# Fitting an antibody to ribosomal protein uL23

A binder at this site has to cover nonpolar side chains while satisfying the exposed backbone and charged groups among them. The target was the large ribosomal subunit protein uL23 from a Micrarchaeota archaeon, and the binder was an antibody Fv. All structures and changes in binding came from computation, not measurement.

Target sequence: MIIAILRTEKAMNDLMNNKLYFIVDLRATKPQIKEFVEKNFNVKVESVRTHINMRGEKIAIVKLAKDYNANEILDKITIG

Starting Fv: VH: QVQLVQSGAEVKKPGASVKVSCKVSGYTNKFNIIHWVRQAPGKGLEWMGGFYPFEDSAIYAQKFQGRVTMTEDTSTDTAYMELSSLRSEDTAVYYCATSNLANVLSGWFDPWGQGTLVTVSS VL: QSVVTQPPSVSAAPGQKVTISCSGSSSNLGDNPFSWYQQLPGTAPKLLIYDNNKRPSGIPDRFSGSKSGTSATLGITGLQTGDEADYYCGTSENVGSLGVFGGGTKLTVL

A model of the two together, with the target as the first chain:
Amino acid sequence: MIIAILRTEKAMNDLMNNKLYFIVDLRATKPQIKEFVEKNFNVKVESVRTHINMRGEKIAIVKLAKDYNANEILDKITIG
Amino acid sequence: QVQLVQSGAEVKKPGASVKVSCKVSGYTNKFNIIHWVRQAPGKGLEWMGGFYPFEDSAIYAQKFQGRVTMTEDTSTDTAYMELSSLRSEDTAVYYCATSNLANVLSGWFDPWGQGTLVTVSS
Amino acid sequence: QSVVTQPPSVSAAPGQKVTISCSGSSSNLGDNPFSWYQQLPGTAPKLLIYDNNKRPSGIPDRFSGSKSGTSATLGITGLQTGDEADYYCGTSENVGSLGVFGGGTKLTVL
Repeated sequence: MIIAILRTEKAMNDLMNNKLYFIVDLRATKPQIKEFVEKNFNVKVESVRTHINMRGEKIAIVKLAKDYNANEILDKITIG
Repeated sequence: QVQLVQSGAEVKKPGASVKVSCKVSGYTNKFNIIHWVRQAPGKGLEWMGGFYPFEDSAIYAQKFQGRVTMTEDTSTDTAYMELSSLRSEDTAVYYCATSNLANVLSGWFDPWGQGTLVTVSS
Repeated sequence: QSVVTQPPSVSAAPGQKVTISCSGSSSNLGDNPFSWYQQLPGTAPKLLIYDNNKRPSGIPDRFSGSKSGTSATLGITGLQTGDEADYYCGTSENVGSLGVFGGGTKLTVL
């Protein structure tokens, strides 16, 4: 489902907008991505946007609900 | 800190299978990805695949597709790589190494296990 | 199959500077960052550089990295005899390979 978290300049700038950027499986749908992220990161997701970039990778932009902090989630992942 | 300790050296005959273990200890989380990389004697590093514990699945290098299986036993925090239909060309040191979901594309394989020599000879 | 190439060997005297190149040979490498690993004889690889030019804690600043297009360079200044090792660059491909390594460069300190 999820292959990697993106840490591009745009992705890092959007952390202040409570968004996480993922590379996902090409067959992944927005509802599947929402459910997967909520379950595995123990968060609530406000919205999911997707697009395919010029490298053919599917990018998911996941906005967390206001009670959750994308920076804190990213820190937990990178620390351990 | 994460530490990786691998099983001991193995000698196998052609056609057999080998299953190498990699015990993960220290501070870990389910978003760590367990990679397997091998190195034939006098040769370079060759990525075999990566196991995603939180998905209970792996991405395999095309060269090994169909011959390799990567798994984890969560009760013991031990990752496994099983390579079947062994040939003499599979003689190599097999390493496990970690990345995580946030740094896998940065080429951040750290730490590495100590390596497991697998010798395939008749 | 390697999609990145390195010179097989380089040498320099103690105290001098050496650079090791890593040249991409596939359009699949895109903008992916490079890493560098040191492998001392008989040991596992050790991460020196990640994300093109960043050092993990404990790696001295005499090790440096840079990227230009699909090519990367490792720089080592103030060479010491303990720097004799094999050095590997690494990156990732767009289409499923999370680990693409160069063939390695043997550094000799004379």

The prefixes H: and L: mark the antibody's heavy and light chains, and unprefixed residues belong to the target. Numbering is sequential along each chain. The starting design, the first running best, used its heavy-chain loops to contact the target's N-terminal segment, the helix bearing Phe36 and Asn40, and the C-terminal end.

## 1. Position H:52

The change H:p.Tyr52Ile, in CDR-H2, was predicted to be severely damaging. Tyrosine had rested against Ile3 and hydrogen-bonded to its backbone. Isoleucine, shorter and without a hydroxyl, kept no lasting contact, suggesting that hydrophobicity alone was insufficient here.

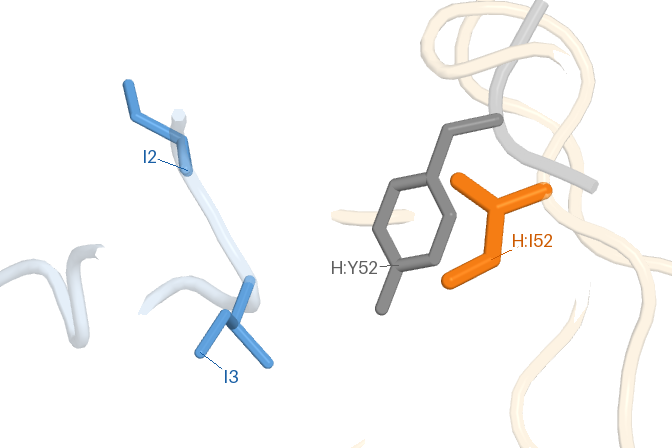
H:p.Tyr52Ile beside Ile2 and Ile3, with the old side chain gray, the new one orange and target residues blue. In every panel, a dashed line is a polar contact in that particular model; the text goes by what most predictions agree on, which may be fewer bonds.

## 2. Positions H:54 and H:100

Combining H:p.Phe54Tyr + H:p.Asn100Ser gave a far poorer predicted binder. Originally, H:Phe54 lay against Phe36, and H:Asn100 in CDR-H3 hydrogen-bonded to the Ile77 backbone. The new complex could not be modelled reliably, so its contacts were unknown and neither change could be singled out.

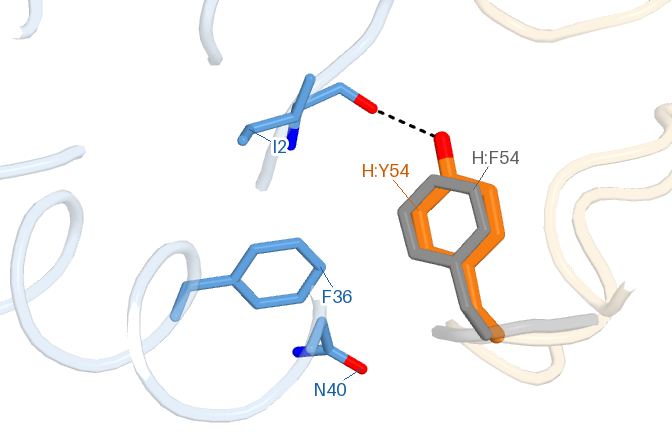
H:p.Phe54Tyr with Ile2, Phe36 and Asn40.

## 3. Position H:34

H:p.Ile34Thr was predicted to be tolerated, with no clear gain, and was not kept. Neither side chain at this CDR-H1 position engaged the target consistently.

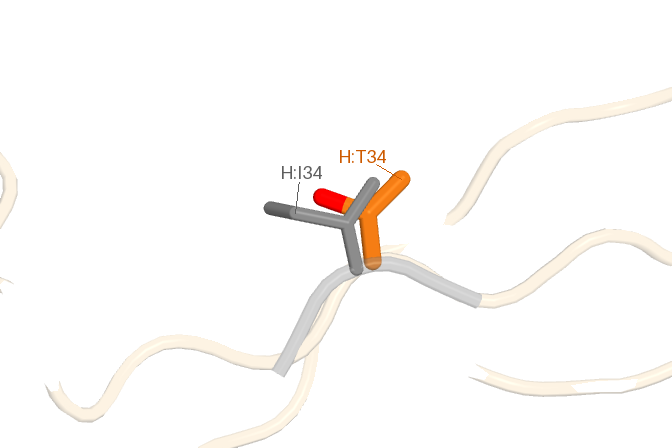
H:p.Ile34Thr, with no target residue near enough to draw.

## 4. Position H:27

Predicted binding was essentially unchanged by H:p.Tyr27His, so the starting design remained the running best. Histidine gave up the contacts that this CDR-H1 tyrosine had made with Ile79 and Gly80, which apparently contributed little.

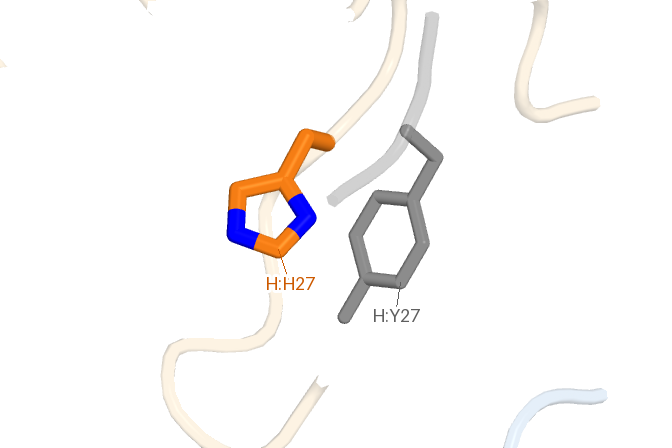
H:p.Tyr27His, with the old binder overlaid on the new pose and no target residue near enough to draw.

## 5. Positions H:54 and L:33

H:p.Phe54Leu + L:p.Pro33Gly produced a better predicted binder, which became the running best. Leucine preserved the nonpolar contact with Phe36 and also reached Asn40, while H:Ala102 gained a backbone hydrogen bond to Arg7. Neither residue at L:33 held a target contact, although glycine may have loosened CDR-L1. The benefit could not be assigned to either change alone.

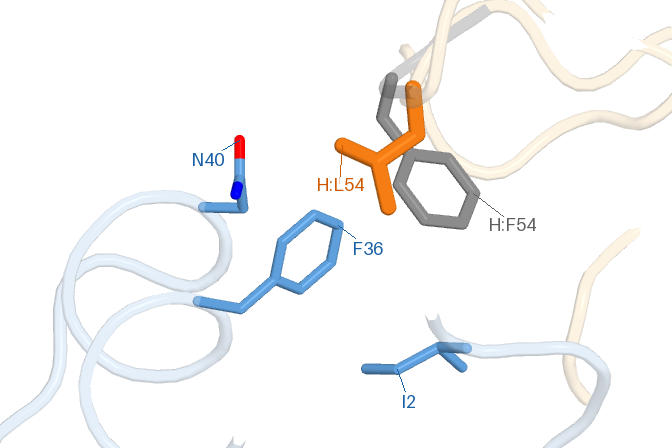
H:p.Phe54Leu with Ile2, Phe36 and Asn40.

## 6. Position L:94

In CDR-L3, L:p.Asn94Gly was predicted to be tolerated but no better, and was set aside. Asparagine had touched Ile23 and hydrogen-bonded to Glu57, whereas glycine only grazed Glu57. A new backbone hydrogen bond between L:Val95 and Glu57 may have compensated.

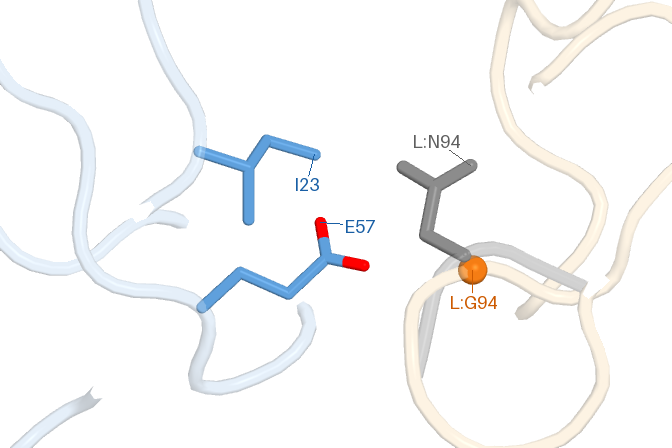
L:p.Asn94Gly with Ile23 and Glu57.

## 7. Position H:30

Design 7, carrying H:p.Lys30Tyr, was a poorer predicted binder than the running best. The CDR-H1 lysine had lain against Asn40 and hydrogen-bonded to its backbone. Tyrosine did neither, perhaps because a rigid ring could not follow the path of lysine's flexible chain.

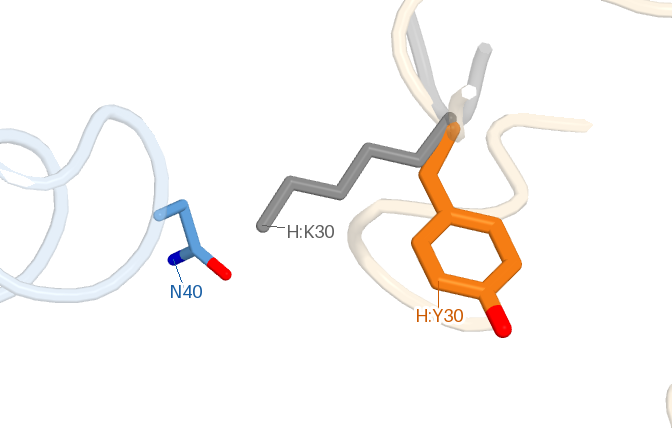
H:p.Lys30Tyr beside Asn40.

## 8. Position L:51

The CDR-L2 change L:p.Asp51Ile was predicted to be advantageous and joined the running best. A salt bridge with Arg7 gave way to nonpolar contact with the same residue, and H:Ala102 gained contacts with Ile77 and Thr78. Arginine has a hydrocarbon stem as well as a charged tip. Covering it may have been worth more than an ion pair, which carries the cost of stripping water from both charges.

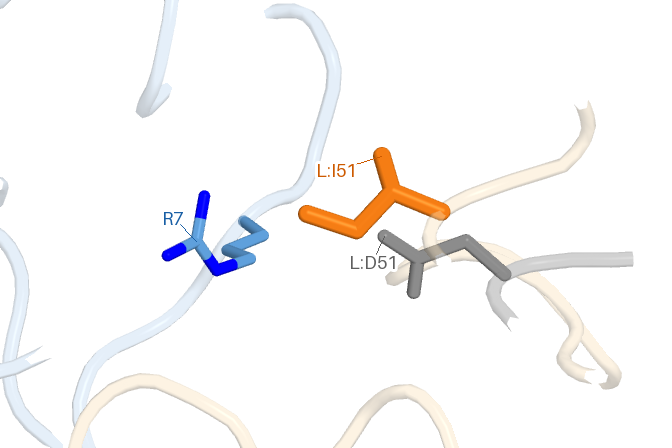
L:p.Asp51Ile beside Arg7.

## 9. Position H:32

With H:p.Asn32Arg, the Fv was a better predicted binder, and this design became the running best. The asparagine's initial hydrogen bond to Gly80 had already lapsed, and arginine made no persistent contact either. Nearby in CDR-H1, H:Asn29 gained a hydrogen bond to the Ile77 backbone. The effect may have been indirect, but the contacts did not establish its cause.

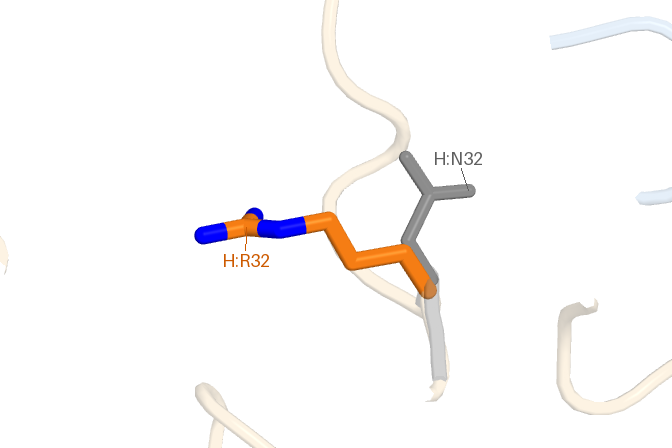
H:p.Asn32Arg, with no target residue near enough to draw.

## 10. Position H:54

H:p.Leu54Pro was predicted to be highly damaging. Leucine had by then only brushed Phe36 and Asn40, and proline lost even that. Its neighbour H:Glu55 also lost contact with Phe36 and a hydrogen bond to the Ile2 backbone. Proline's constrained backbone probably distorted CDR-H2.

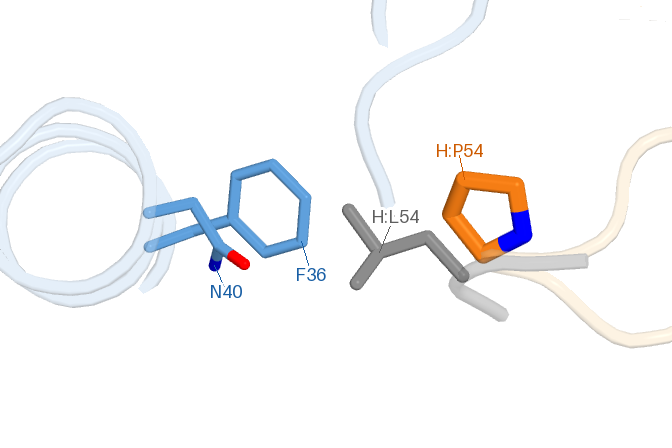
H:p.Leu54Pro with Phe36 and Asn40.

## 11. Position L:94

Lengthening the side chain through L:p.Asn94Gln yielded a poorer predicted binder. Asparagine had lightly touched Arg55 and Glu57, while glutamine settled against Arg55. These contacts did not explain the loss, although the tolerance of glycine suggested that extra length was less welcome here than a missing side chain.

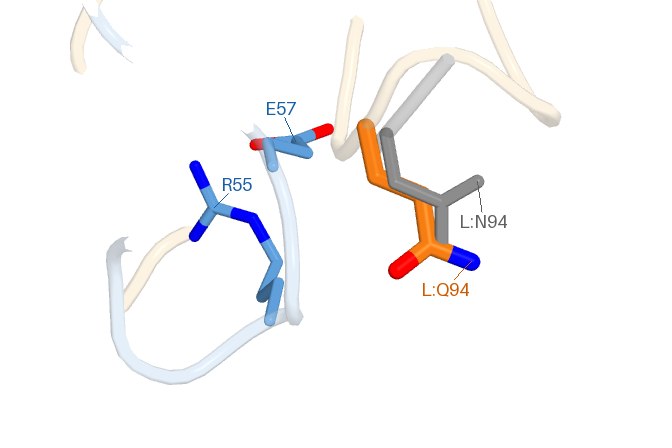
L:p.Asn94Gln with Arg55 and Glu57.

## 12. Positions H:52 and L:51

The pair H:p.Tyr52Phe + L:p.Ile51Asp was predicted to be strongly damaging. Phenylalanine still met Ile3 but lacked the hydroxyl to bond with its backbone. Aspartate restored the Arg7 salt bridge, while H:Asn29 and H:Asn100 lost their hydrogen bonds to Ile77. Design 8 had already favored isoleucine over aspartate, so the missing hydroxyl could not be given all the blame.

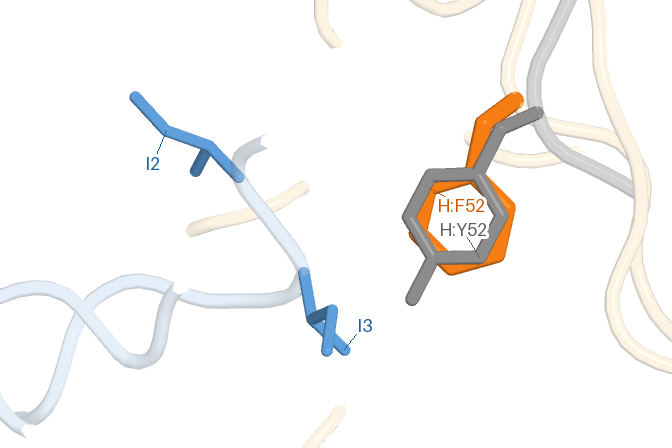
H:p.Tyr52Phe with Ile2 and Ile3.

## 13. Position L:51

On its own, L:p.Ile51Glu made a far poorer predicted binder. Glutamate formed a salt bridge with Arg7, but H:Lys30 and H:Phe31 no longer rested against Asn40. Both acids had now fared worse than isoleucine, suggesting that pairing with Arg7 came at the expense of fit elsewhere.

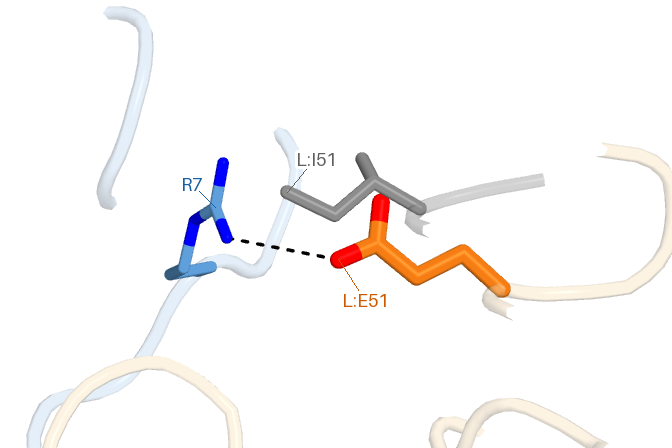
L:p.Ile51Glu beside Arg7.

## 14. Positions H:55 and L:93

Together, H:p.Glu55Arg + L:p.Glu93Gln were predicted to be damaging. H:Glu55 had accepted hydrogen bonds from the backbone of Met1 and Ile2 and touched Phe36. Arginine, a donor, instead formed a salt bridge with Asp25. In CDR-L3, L:Gln93 only skimmed Arg55, losing a backbone hydrogen bond. Either loss could have mattered.

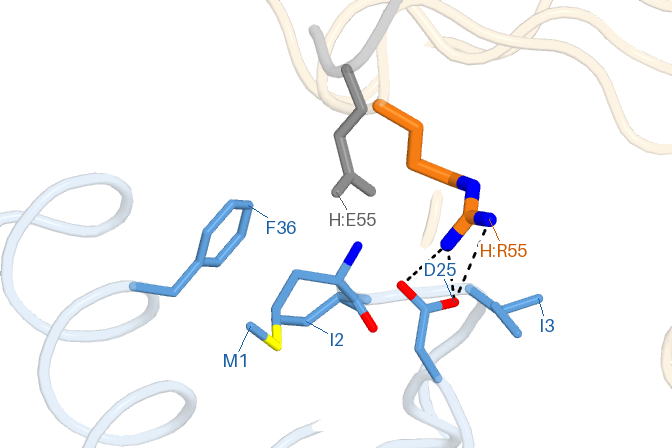
H:p.Glu55Arg with Met1, Ile2, Ile3, Asp25 and Phe36.

## 15. Position H:105

A far poorer predicted binder resulted from H:p.Leu105Phe. This CDR-H3 leucine had nestled among Ala4, Leu6 and Ile23. Phenylalanine retained Ile23 but left the others for Glu57, as though its ring were too large for the patch.

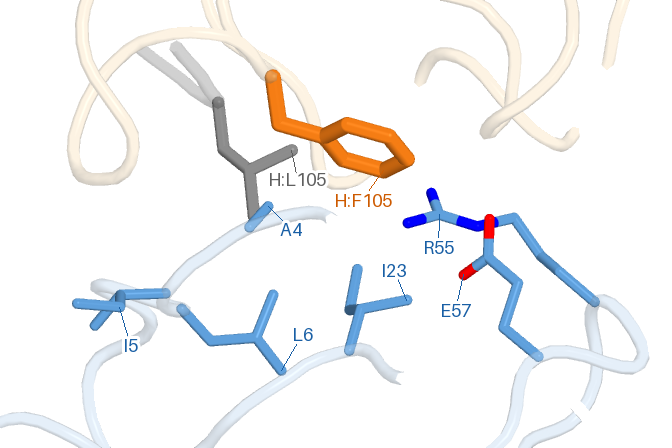
H:p.Leu105Phe with Ala4, Leu6, Ile23 and Glu57.

## 16. Position H:105

H:p.Leu105Arg was predicted to be severely damaging. Arginine kept Ile23 and paired with Glu57, but abandoned Ala4 and Leu6 and brought positive charge close to Arg55. Since uncharged phenylalanine had also fared badly, losing leucine's nonpolar fit was the likelier shared cause.

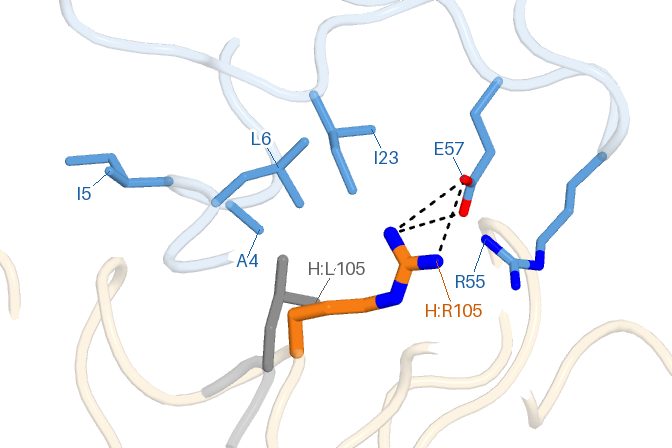
H:p.Leu105Arg with Ala4, Leu6, Ile23, Arg55 and Glu57.

## The resulting Fv

The best overall was design 9, carrying H:p.Asn32Arg + H:p.Phe54Leu + L:p.Pro33Gly + L:p.Asp51Ile. It was a far better predicted binder than the starting Fv, with a confidently modelled interface.

Final Fv: VH: QVQLVQSGAEVKKPGASVKVSCKVSGYTNKFRIIHWVRQAPGKGLEWMGGFYPLEDSAIYAQKFQGRVTMTEDTSTDTAYMELSSLRSEDTAVYYCATSNLANVLSGWFDPWGQGTLVTVSS VL: QSVVTQPPSVSAAPGQKVTISCSGSSSNLGDNGFSWYQQLPGTAPKLLIYINNKRPSGIPDRFSGSKSGTSATLGITGLQTGDEADYYCGTSENVGSLGVFGGGTKLTVL

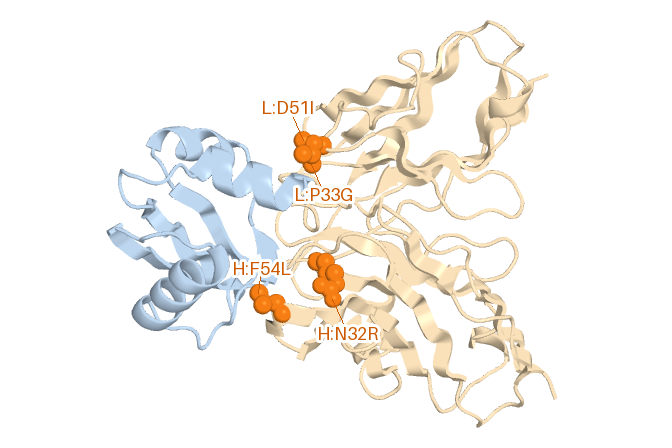
The final complex, with the target pale blue, the binder pale orange and side chains that differ from the start shown as orange spheres.

## What the target asked of a binder

The predictions favored compact nonpolar side chains at H:105, against Ala4, Leu6 and Ile23, and at L:51, against Arg7. Leucine and isoleucine, respectively, served best. They also favored side chains able to hydrogen-bond to exposed backbone: tyrosine at H:52 for Ile3, lysine at H:30 for Asn40 and, less certainly, glutamate at H:55 for Met1 and Ile2. Arginine was preferred at H:32 despite lacking a direct contact, while H:54 leucine and L:33 glycine were supported only as a pair.

H:Phe31, H:Asn100 and H:Leu101 also carried the modelled interface, the last pairing its backbone with that of Ile5, but none was changed alone. Positions H:27 and H:34 allowed the substitutions tried.

The predictions argued against proline at H:54, glutamine at L:94, larger residues at H:105 and acids at L:51. A new salt bridge was no reason in itself to keep a change, since every design that added one was a poorer predicted binder.